# Fitting a minibinder to a Pedobacter DUF2262 protein

The surface this binder covers on its target, a DUF2262 domain-containing protein from Pedobacter, is largely acidic. It spans a loop near the N-terminus that bears a phenylalanine, a helix rich in glutamate, and a later stretch crowded with carboxylates.

Target sequence: MNSYHFNIYPFDSKQAQDCIVHFDSGIYHVHVEGKKIGVMVKNRNEEFAFQTDDKELMPLLEEISGNLHELQNRATFKDILLKKYSEILSAEFTDQETLALTLSDDTDLGDFASCLSDVIYDDVEFDEHLNVILSNISGDEVRDIQIN

The 84-residue starting binder: MIELEKGDFRIYITVYNDPRPLLSGEDLEKFEKRLKRANIRLVYRAPRDIADEVRETGRPASATYPIKIMGYPMLVEVEFELLQ

This is the structural model for those sequences.
């Protein structure tokens, strides 16, 4: 994913501001309300840190960084589930709060959901709520796991 | 309890049902990084919930947010008071 779109709320503000971040060649280009306010890069020596020399971006860095980590970690989580569990045939975000998993009909959906629930947090690196919905191909069984 | 100042406010953050006493090593390090990130998010969230009350009454006010990190549910209380 090379483009990220989310809202920020500057401190003590009731007005959402639209934020778009474009990643290109190791550089994150940050736009707020359609205006480019700066660039930032990951700090290789400090895990989970972004850094910028742009003064307009500096006071927003923590909030923008947090939102970016959420989106990246949600996408990574989907990919991890698909790689770890051959029972999962497909995975799709159907909206901002829902990840839909489709499993084969020969998988015991109840047993799988129970086992996954026990270990799923090993792979969760995001903080926002996510509803993981598990269904079989025929669609006659459904389970859910509420993350966060 | 964490205390910080931002804008017009002194801000207090209190974690209830804190699982850190049960954690060690890499798990504790990961949890603390995640909690720091969550706390920052809640500091930016809380003004929409309580800032008007604090300004209107002049008295401290707080909001409590259920969160879950690494499967551990907890409550984070964010309290604002006016700097004077």
């Amino acid at each position: 994913m090379n483009s990220y779109h989310f809202n920020i709320y500057p401190f003590d503000s009731k007005q959402a501001q639209d934020c778009i971040v474009h990643f290109d060649s190791g550089i994150y280009h940050v736009h707020v309300e359609g205006k480019k306010i700066g660039v930032m890069v990951k700090n290789r020596n400090e895990e989970f840190a972004f850094q910028t020399d742009d003064k307009e971006l500096m006071p927003l860095l923590e909030e923008i960084s947090g939102n970016l980590h959420e989106l990246q970690n949600r996408a990574t989580f989907k990919d991890i589930l698909l790689k770890k569990y051959s029972e999962i045939l497909s995975a799709e975000f159907t909206d901002q709060e829902t990840l839909a998993l489709t499993l084969s009909d020969d998988t015991d959906l109840g047993d799988f959901a129970s086992c996954l629930s026990d270990v799923i947090y090993d792979d969760v690196e995001f903080d926002e709520h996510l509803n993981v919905i598990l269904s079989n191909i025929s669609g006659d069984e459904v389970r859910d796991i509420q993350i966060n | 309890m964490i205390e910080l100042e931002k804008g017009d406010f002194r801000i207090y953050i209190t974690v209830y049902n804190d699982p850190r006493p049960l954690l060690s090593g890499e798990d504790l390090e990961k949890f603390e990084k995640r909690l720091k990130r969550a706390n920052i998010r809640l500091v930016y969230r809380a003004p929409r919930d309580i800032a008007d009350e604090v300004r209107e009454t002049g008295r401290p006010a707080s909001a409590t947010y259920p969160i879950k990190i690494m499967g551990y549910p907890m409550l984070v209380e964010v309290e604002f008071e006016l700097l004077q």

All structures and outcomes here are computed predictions, and no binding has been measured. Each mutant is compared with the parent sequence, the best design up to that point, and only a predicted gain replaces that parent. Residues belong to the binder unless marked as the target's.

## 1. G7->K

What happens when the loop glycine G7 becomes lysine?

The result is a predicted loss. Glycine only grazes target F11, whereas lysine rests against it, and neighboring K6 gains a salt bridge to target E62. These added contacts do not explain the loss; the loop may need glycine's backbone freedom.

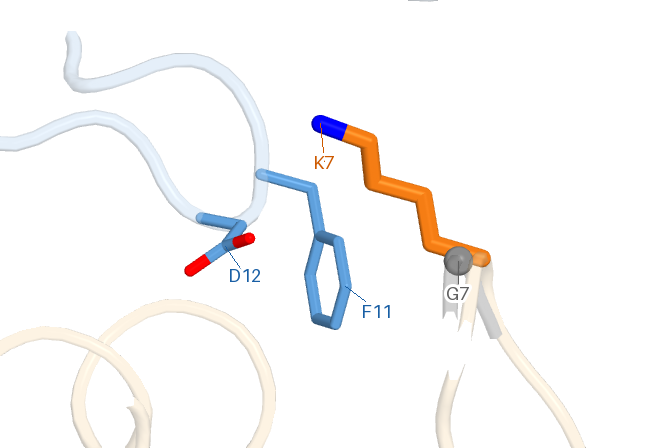
G7->K beside target F11 and D12, with the old side chain gray, the new one orange and target residues blue. Dashes in these pictures mark polar contacts in a single prediction; the discussion ignores those that don't recur across predictions.

## 2. T14->V and R48->K

How does the binder fare with valine in strand 2 and lysine in helix 1?

The calculation strongly disfavors the pair. In the parent sequence, T14 has no lasting target contact and R48 lies against target Y9. The mutant cannot be placed reliably on the target, so its contacts are unknown, and neither change can be blamed alone.

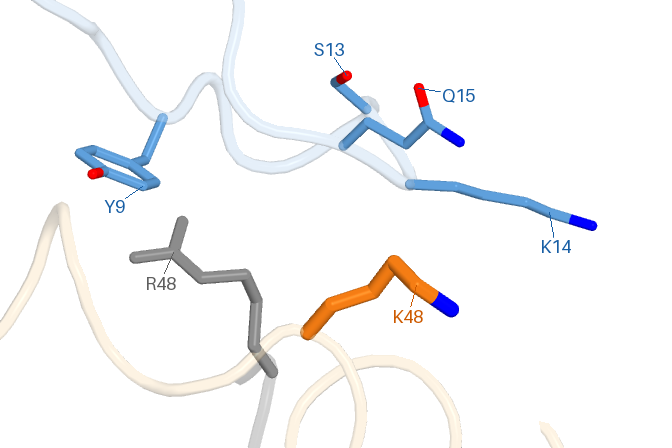
R48->K with target Y9, S13, K14 and Q15.

## 3. R48->Y

Does an aromatic ring suit helix position 48?

It is disfavored. Tyrosine keeps arginine's contact with target Y9 and also reaches target K14, Q15 and A16. However, F9 leaves target F11 and P47 leaves target D12, suggesting that accommodating the ring disturbs the fit along this target loop.

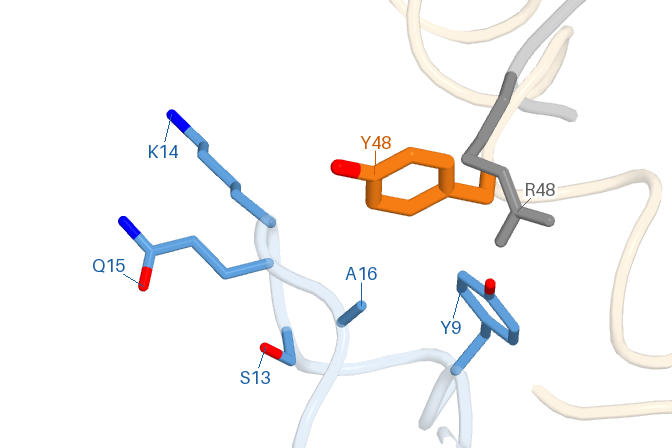
R48->Y with target Y9, S13, K14, Q15 and A16.

## 4. R41->Y and F80->S

What follows from tyrosine in helix 1 and serine in strand 4?

A large loss is predicted, with no dependable model of the complex. Tyrosine cannot reproduce the salt bridge from R41 to target E128, and serine lacks the ring that F80 sets against target F11. Either change, or both, could be responsible.

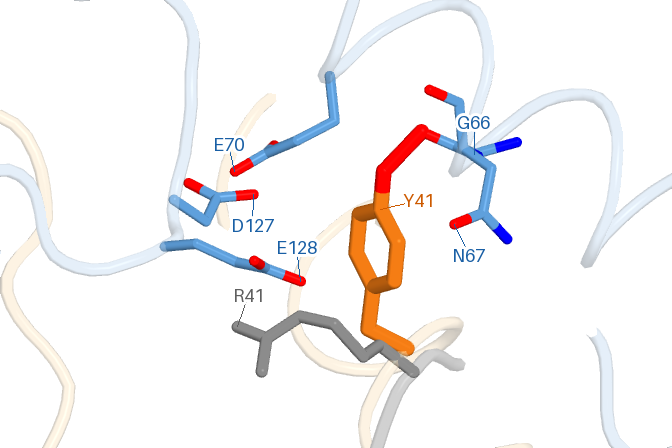
R41->Y with target G66, N67, E70, D127 and E128.

## 5. S24->R

What does a positive charge do at loop position 24?

It brings a predicted loss. Neither serine nor arginine holds a steady target contact. Elsewhere, K6 gains a salt bridge to target E62 while D52 loses its bridge to target K14, which offers no clear explanation.

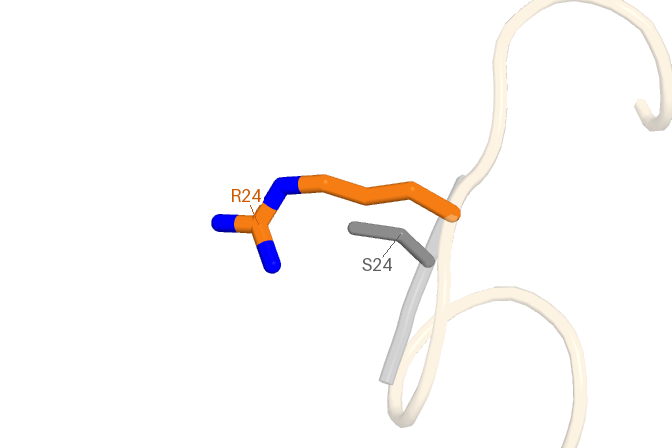
S24->R, with no target residue close enough to draw.

## 6. F80->M

How does methionine compare with phenylalanine in strand 4?

Methionine is favored and enters the parent sequence. F80 lies against target F11, whereas M80 only brushes it, and R48 gains contact with target K14. A flexible hydrophobic chain may ease crowding around the target's ring.

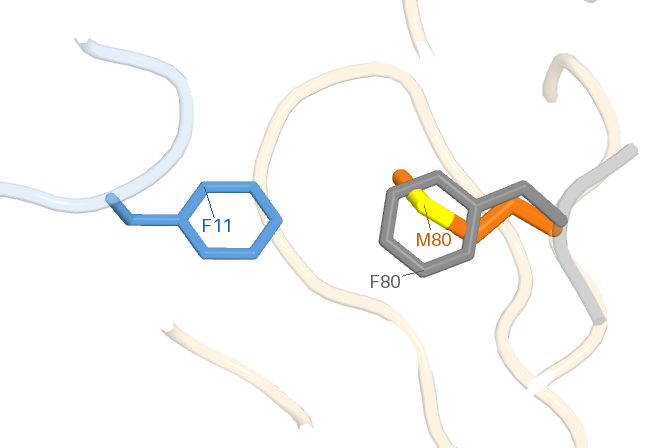
F80->M beside target F11.

## 7. P47->S and I67->V

What comes of serine in helix 1 together with valine in strand 3?

The pair yields a predicted gain, and both changes are kept. S47 preserves proline's contacts with target F11 and D12 and adds a hydrogen bond to the latter's backbone. Position 67 has no steady target contact either way. The new bond and the removal of a proline from a helix are plausible causes, though neither change is tested alone.

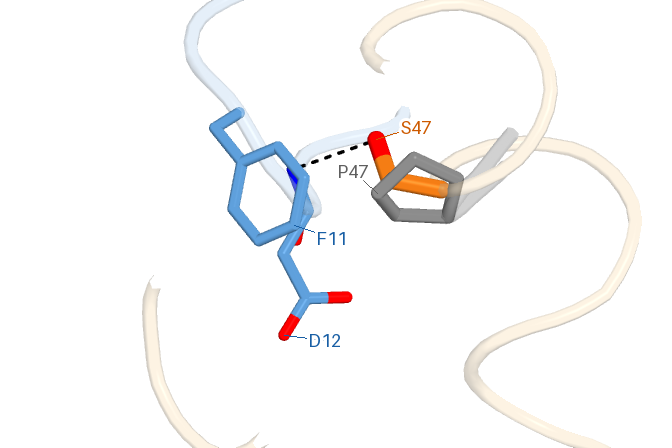
P47->S with target F11 and D12.

## 8. F9->M

How does methionine compare with phenylalanine in strand 2?

Here it is strongly disfavored. F9 rests on target F11, but M9 makes no lasting target contact. M80 now meets the target's ring, apparently without making up for the lost aromatic pairing.

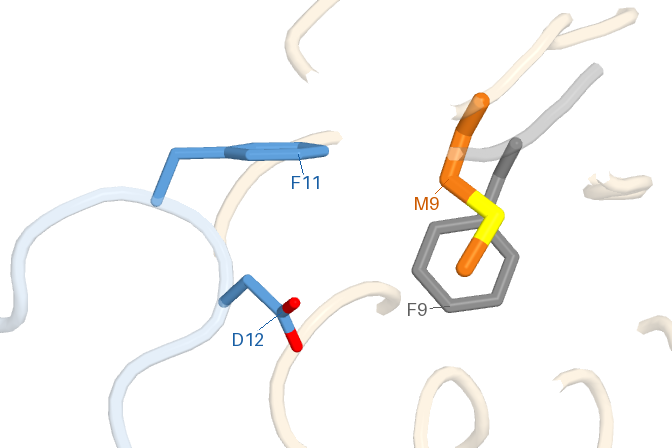
F9->M with target F11 and D12.

## 9. K33->N and R48->L

What if these two basic residues of helix 1 become neutral?

The predicted loss is large. K33 only skims target E47, and N33 has no steady partner. L48 keeps target Y9 and K14, hydrogen-bonding to the latter through its own backbone, but loses target S13. Y44 also gives up its hydrogen bond to target E62. Arginine may fit this loop best, although the two changes are not separated.

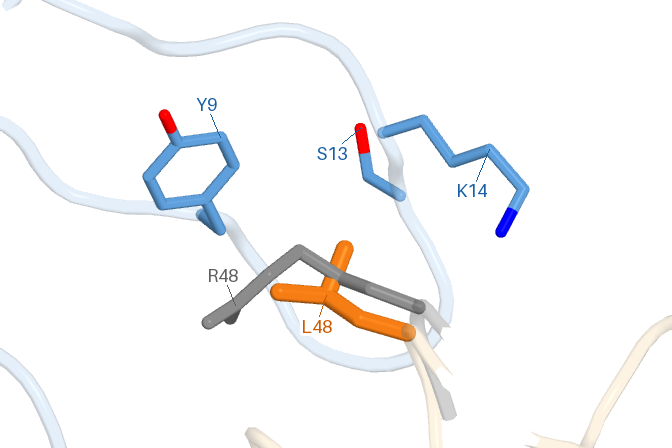
R48->L with target Y9, S13 and K14.

## 10. K30->H and M70->Y

How do histidine in helix 1 and tyrosine in a loop fare together?

The calculation favors them, and both join the parent sequence. H30 gives up lysine's salt bridge to target E125. Where M70 merely grazes target Y121, Y70 lies against target E125 and hydrogen-bonds to it, while R37 moves its salt bridge there from target D127. That glutamate seems better served by its new partners, with credit belonging to the pair of changes.

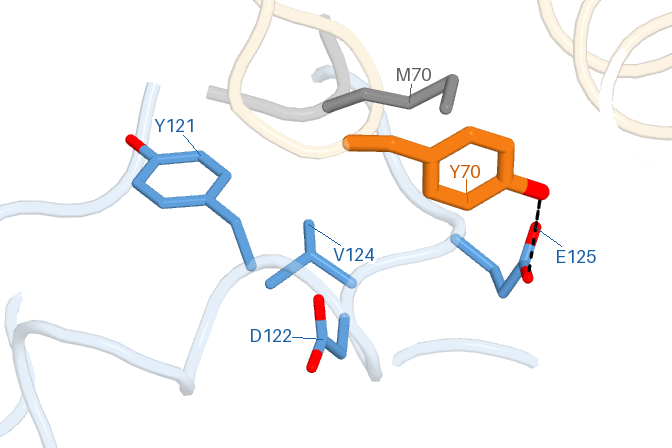
M70->Y with target Y121, D122, V124 and E125.

## 11. K6->V

Does valine suit position 6 in strand 1?

A loss is predicted. Valine generally fits strands well, and it retains lysine's contact with target F11, but it cannot form the salt bridge to target E62. The hydrogen bond from Y44 to that glutamate also disappears, so lysine's charged tip probably matters.

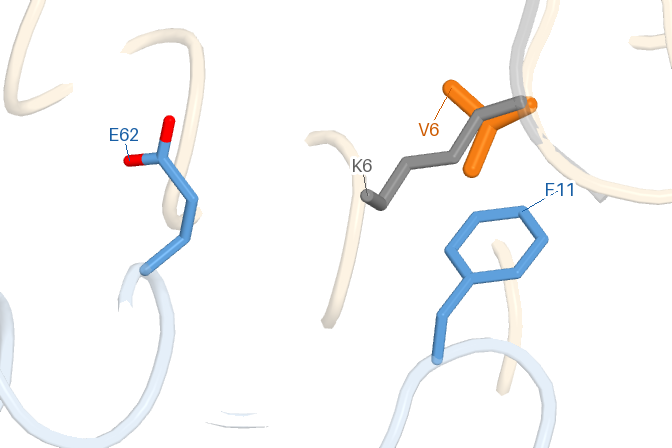
K6->V with target F11 and E62.

## 12. D52->T and Y70->G

What is the effect of threonine in helix 1 with glycine at loop position 70?

The mutant is disfavored. T52 removes a negative charge near target D12 but sacrifices the salt bridge to target K14. G70 loses tyrosine's hold on target E125, as R37 loses its own. H30 gains a hydrogen bond to that glutamate, seemingly too little to compensate.

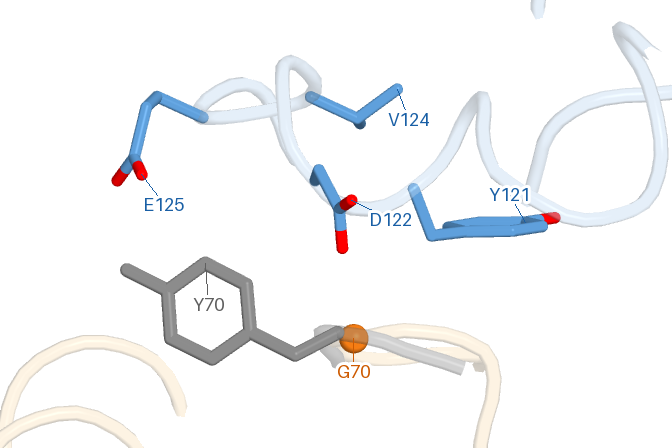
Y70->G with target Y121, D122, V124 and E125.

## 13. F9->K

What does lysine do at position 9 in strand 2?

It produces a predicted loss. Contact with target F11 is traded for a salt bridge to target D12, and S47 and R48 lose contacts along the same target loop. The bridge may explain why the loss is milder than with methionine, but neither flexible chain appears to replace the ring.

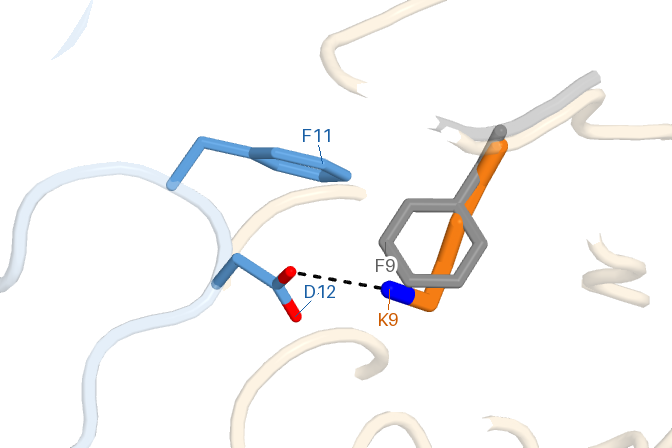
F9->K with target F11 and D12.

## 14. Y44->R

Does arginine suit position 44 in helix 1?

The calculation disfavors it heavily. Tyrosine spans target P10, F11, E62 and E63 and hydrogen-bonds to target E62. Arginine forms salt bridges with the glutamates but abandons the proline and phenylalanine, and V43 also loses target F11. Matching charges is apparently no substitute for a ring that links the target's loop and helix.

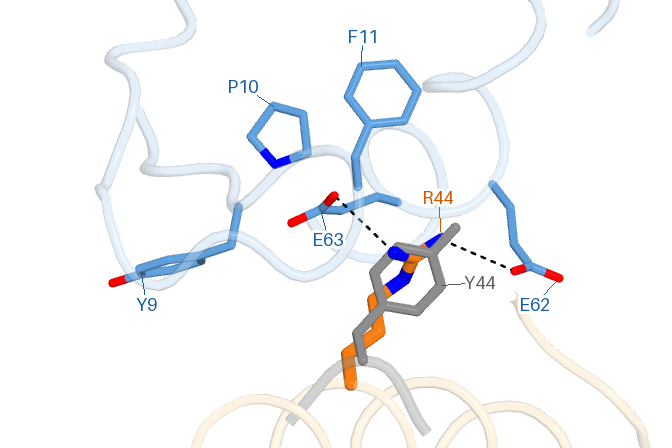
Y44->R with target Y9, P10, F11, E62 and E63.

## 15. R41->M and Y70->H

What results from methionine in helix 1 and histidine at loop position 70?

Together they give a predicted loss. M41 touches target E63 and G66 but forfeits arginine's salt bridges to target E70, D127 and E128. H70 keeps the hydrogen bond to target E125 without tyrosine's close packing. Lost charge pairing is a likely contributor, though the smaller ring may matter too.

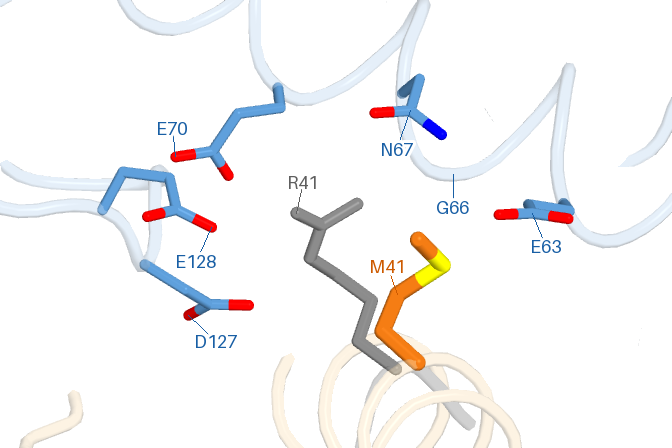
R41->M with target E63, G66, N67, E70, D127 and E128.

## 16. R34->M and R55->L

What if these two arginines of helix 1 become hydrophobic?

A large predicted loss follows. R34 hydrogen-bonds to the backbone of target F126 and pairs with target D127, while R55 pairs with target D12. Their replacements only brush those partners. The arginines may secure opposite ends of the interface, but their separate contributions are unknown.

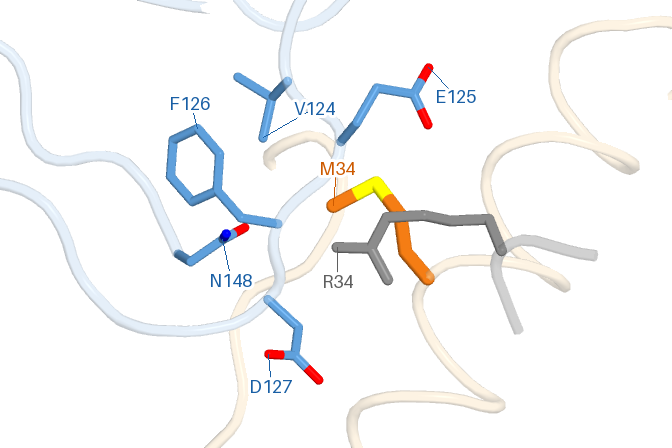
R34->M with target V124, E125, F126, D127 and N148.

## 17. S24->R

How does arginine at loop position 24 fare in the present parent sequence?

The prediction is essentially unchanged, so serine stays. Neither residue engages the target steadily, although I40 gains contact with target F48. The contrast with mutant 5 suggests that a change's computed effect can depend on the surrounding sequence.

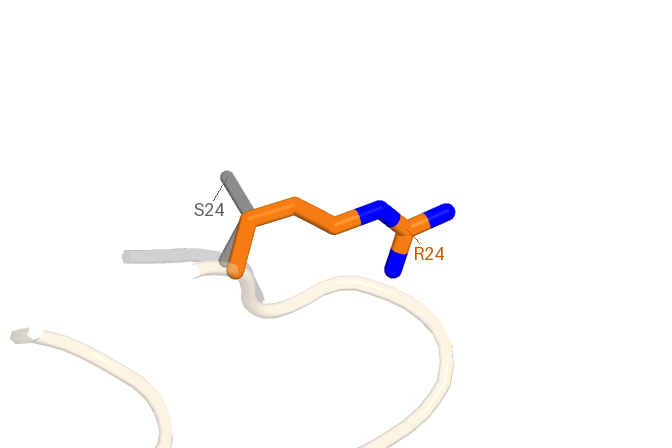
S24->R, with no target residue near enough to be shown.

## What this target wants from a binder

The best design is mutant 10, which carries K30->H, P47->S, I67->V, M70->Y and F80->M. It shows a large predicted gain over the start, and its interface is modelled with confidence.

Final sequence: MIELEKGDFRIYITVYNDPRPLLSGEDLEHFEKRLKRANIRLVYRASRDIADEVRETGRPASATYPVKIYGYPMLVEVEMELLQ

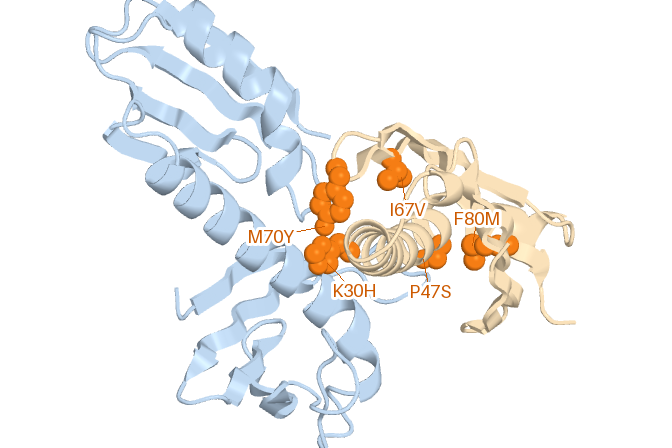
The whole final complex, with the target pale blue, the binder pale orange and side chains that differ from the start as orange spheres.

Around target F11, the predictions favor aromatic rings at binder positions 9 and 44, accompanied by hydrophobic I11 and V43, with flexible methionine at 80. Lysine at 6 reaches both that phenylalanine and target E62, and a small hydrogen-bonding residue at 47 appears to suit the backbone of target D12.

Across the acidic surface, they favor keeping arginines along the helix: R34 for target D127, R37 for target E125, R41 for target E70, D127 and E128, and R55 for target D12. Tyrosine at 70 adds a partner for target E125, while R48 lies along target Y9, S13 and K14. Much of this evidence comes from paired changes, and that for I11, R37 and V43 from contacts alone.

The predictions argue against neutralizing the interface arginines, putting lysine in place of the loop glycine at 7, or exchanging the rings at 9 and 44 for positive charges, even where new salt bridges form.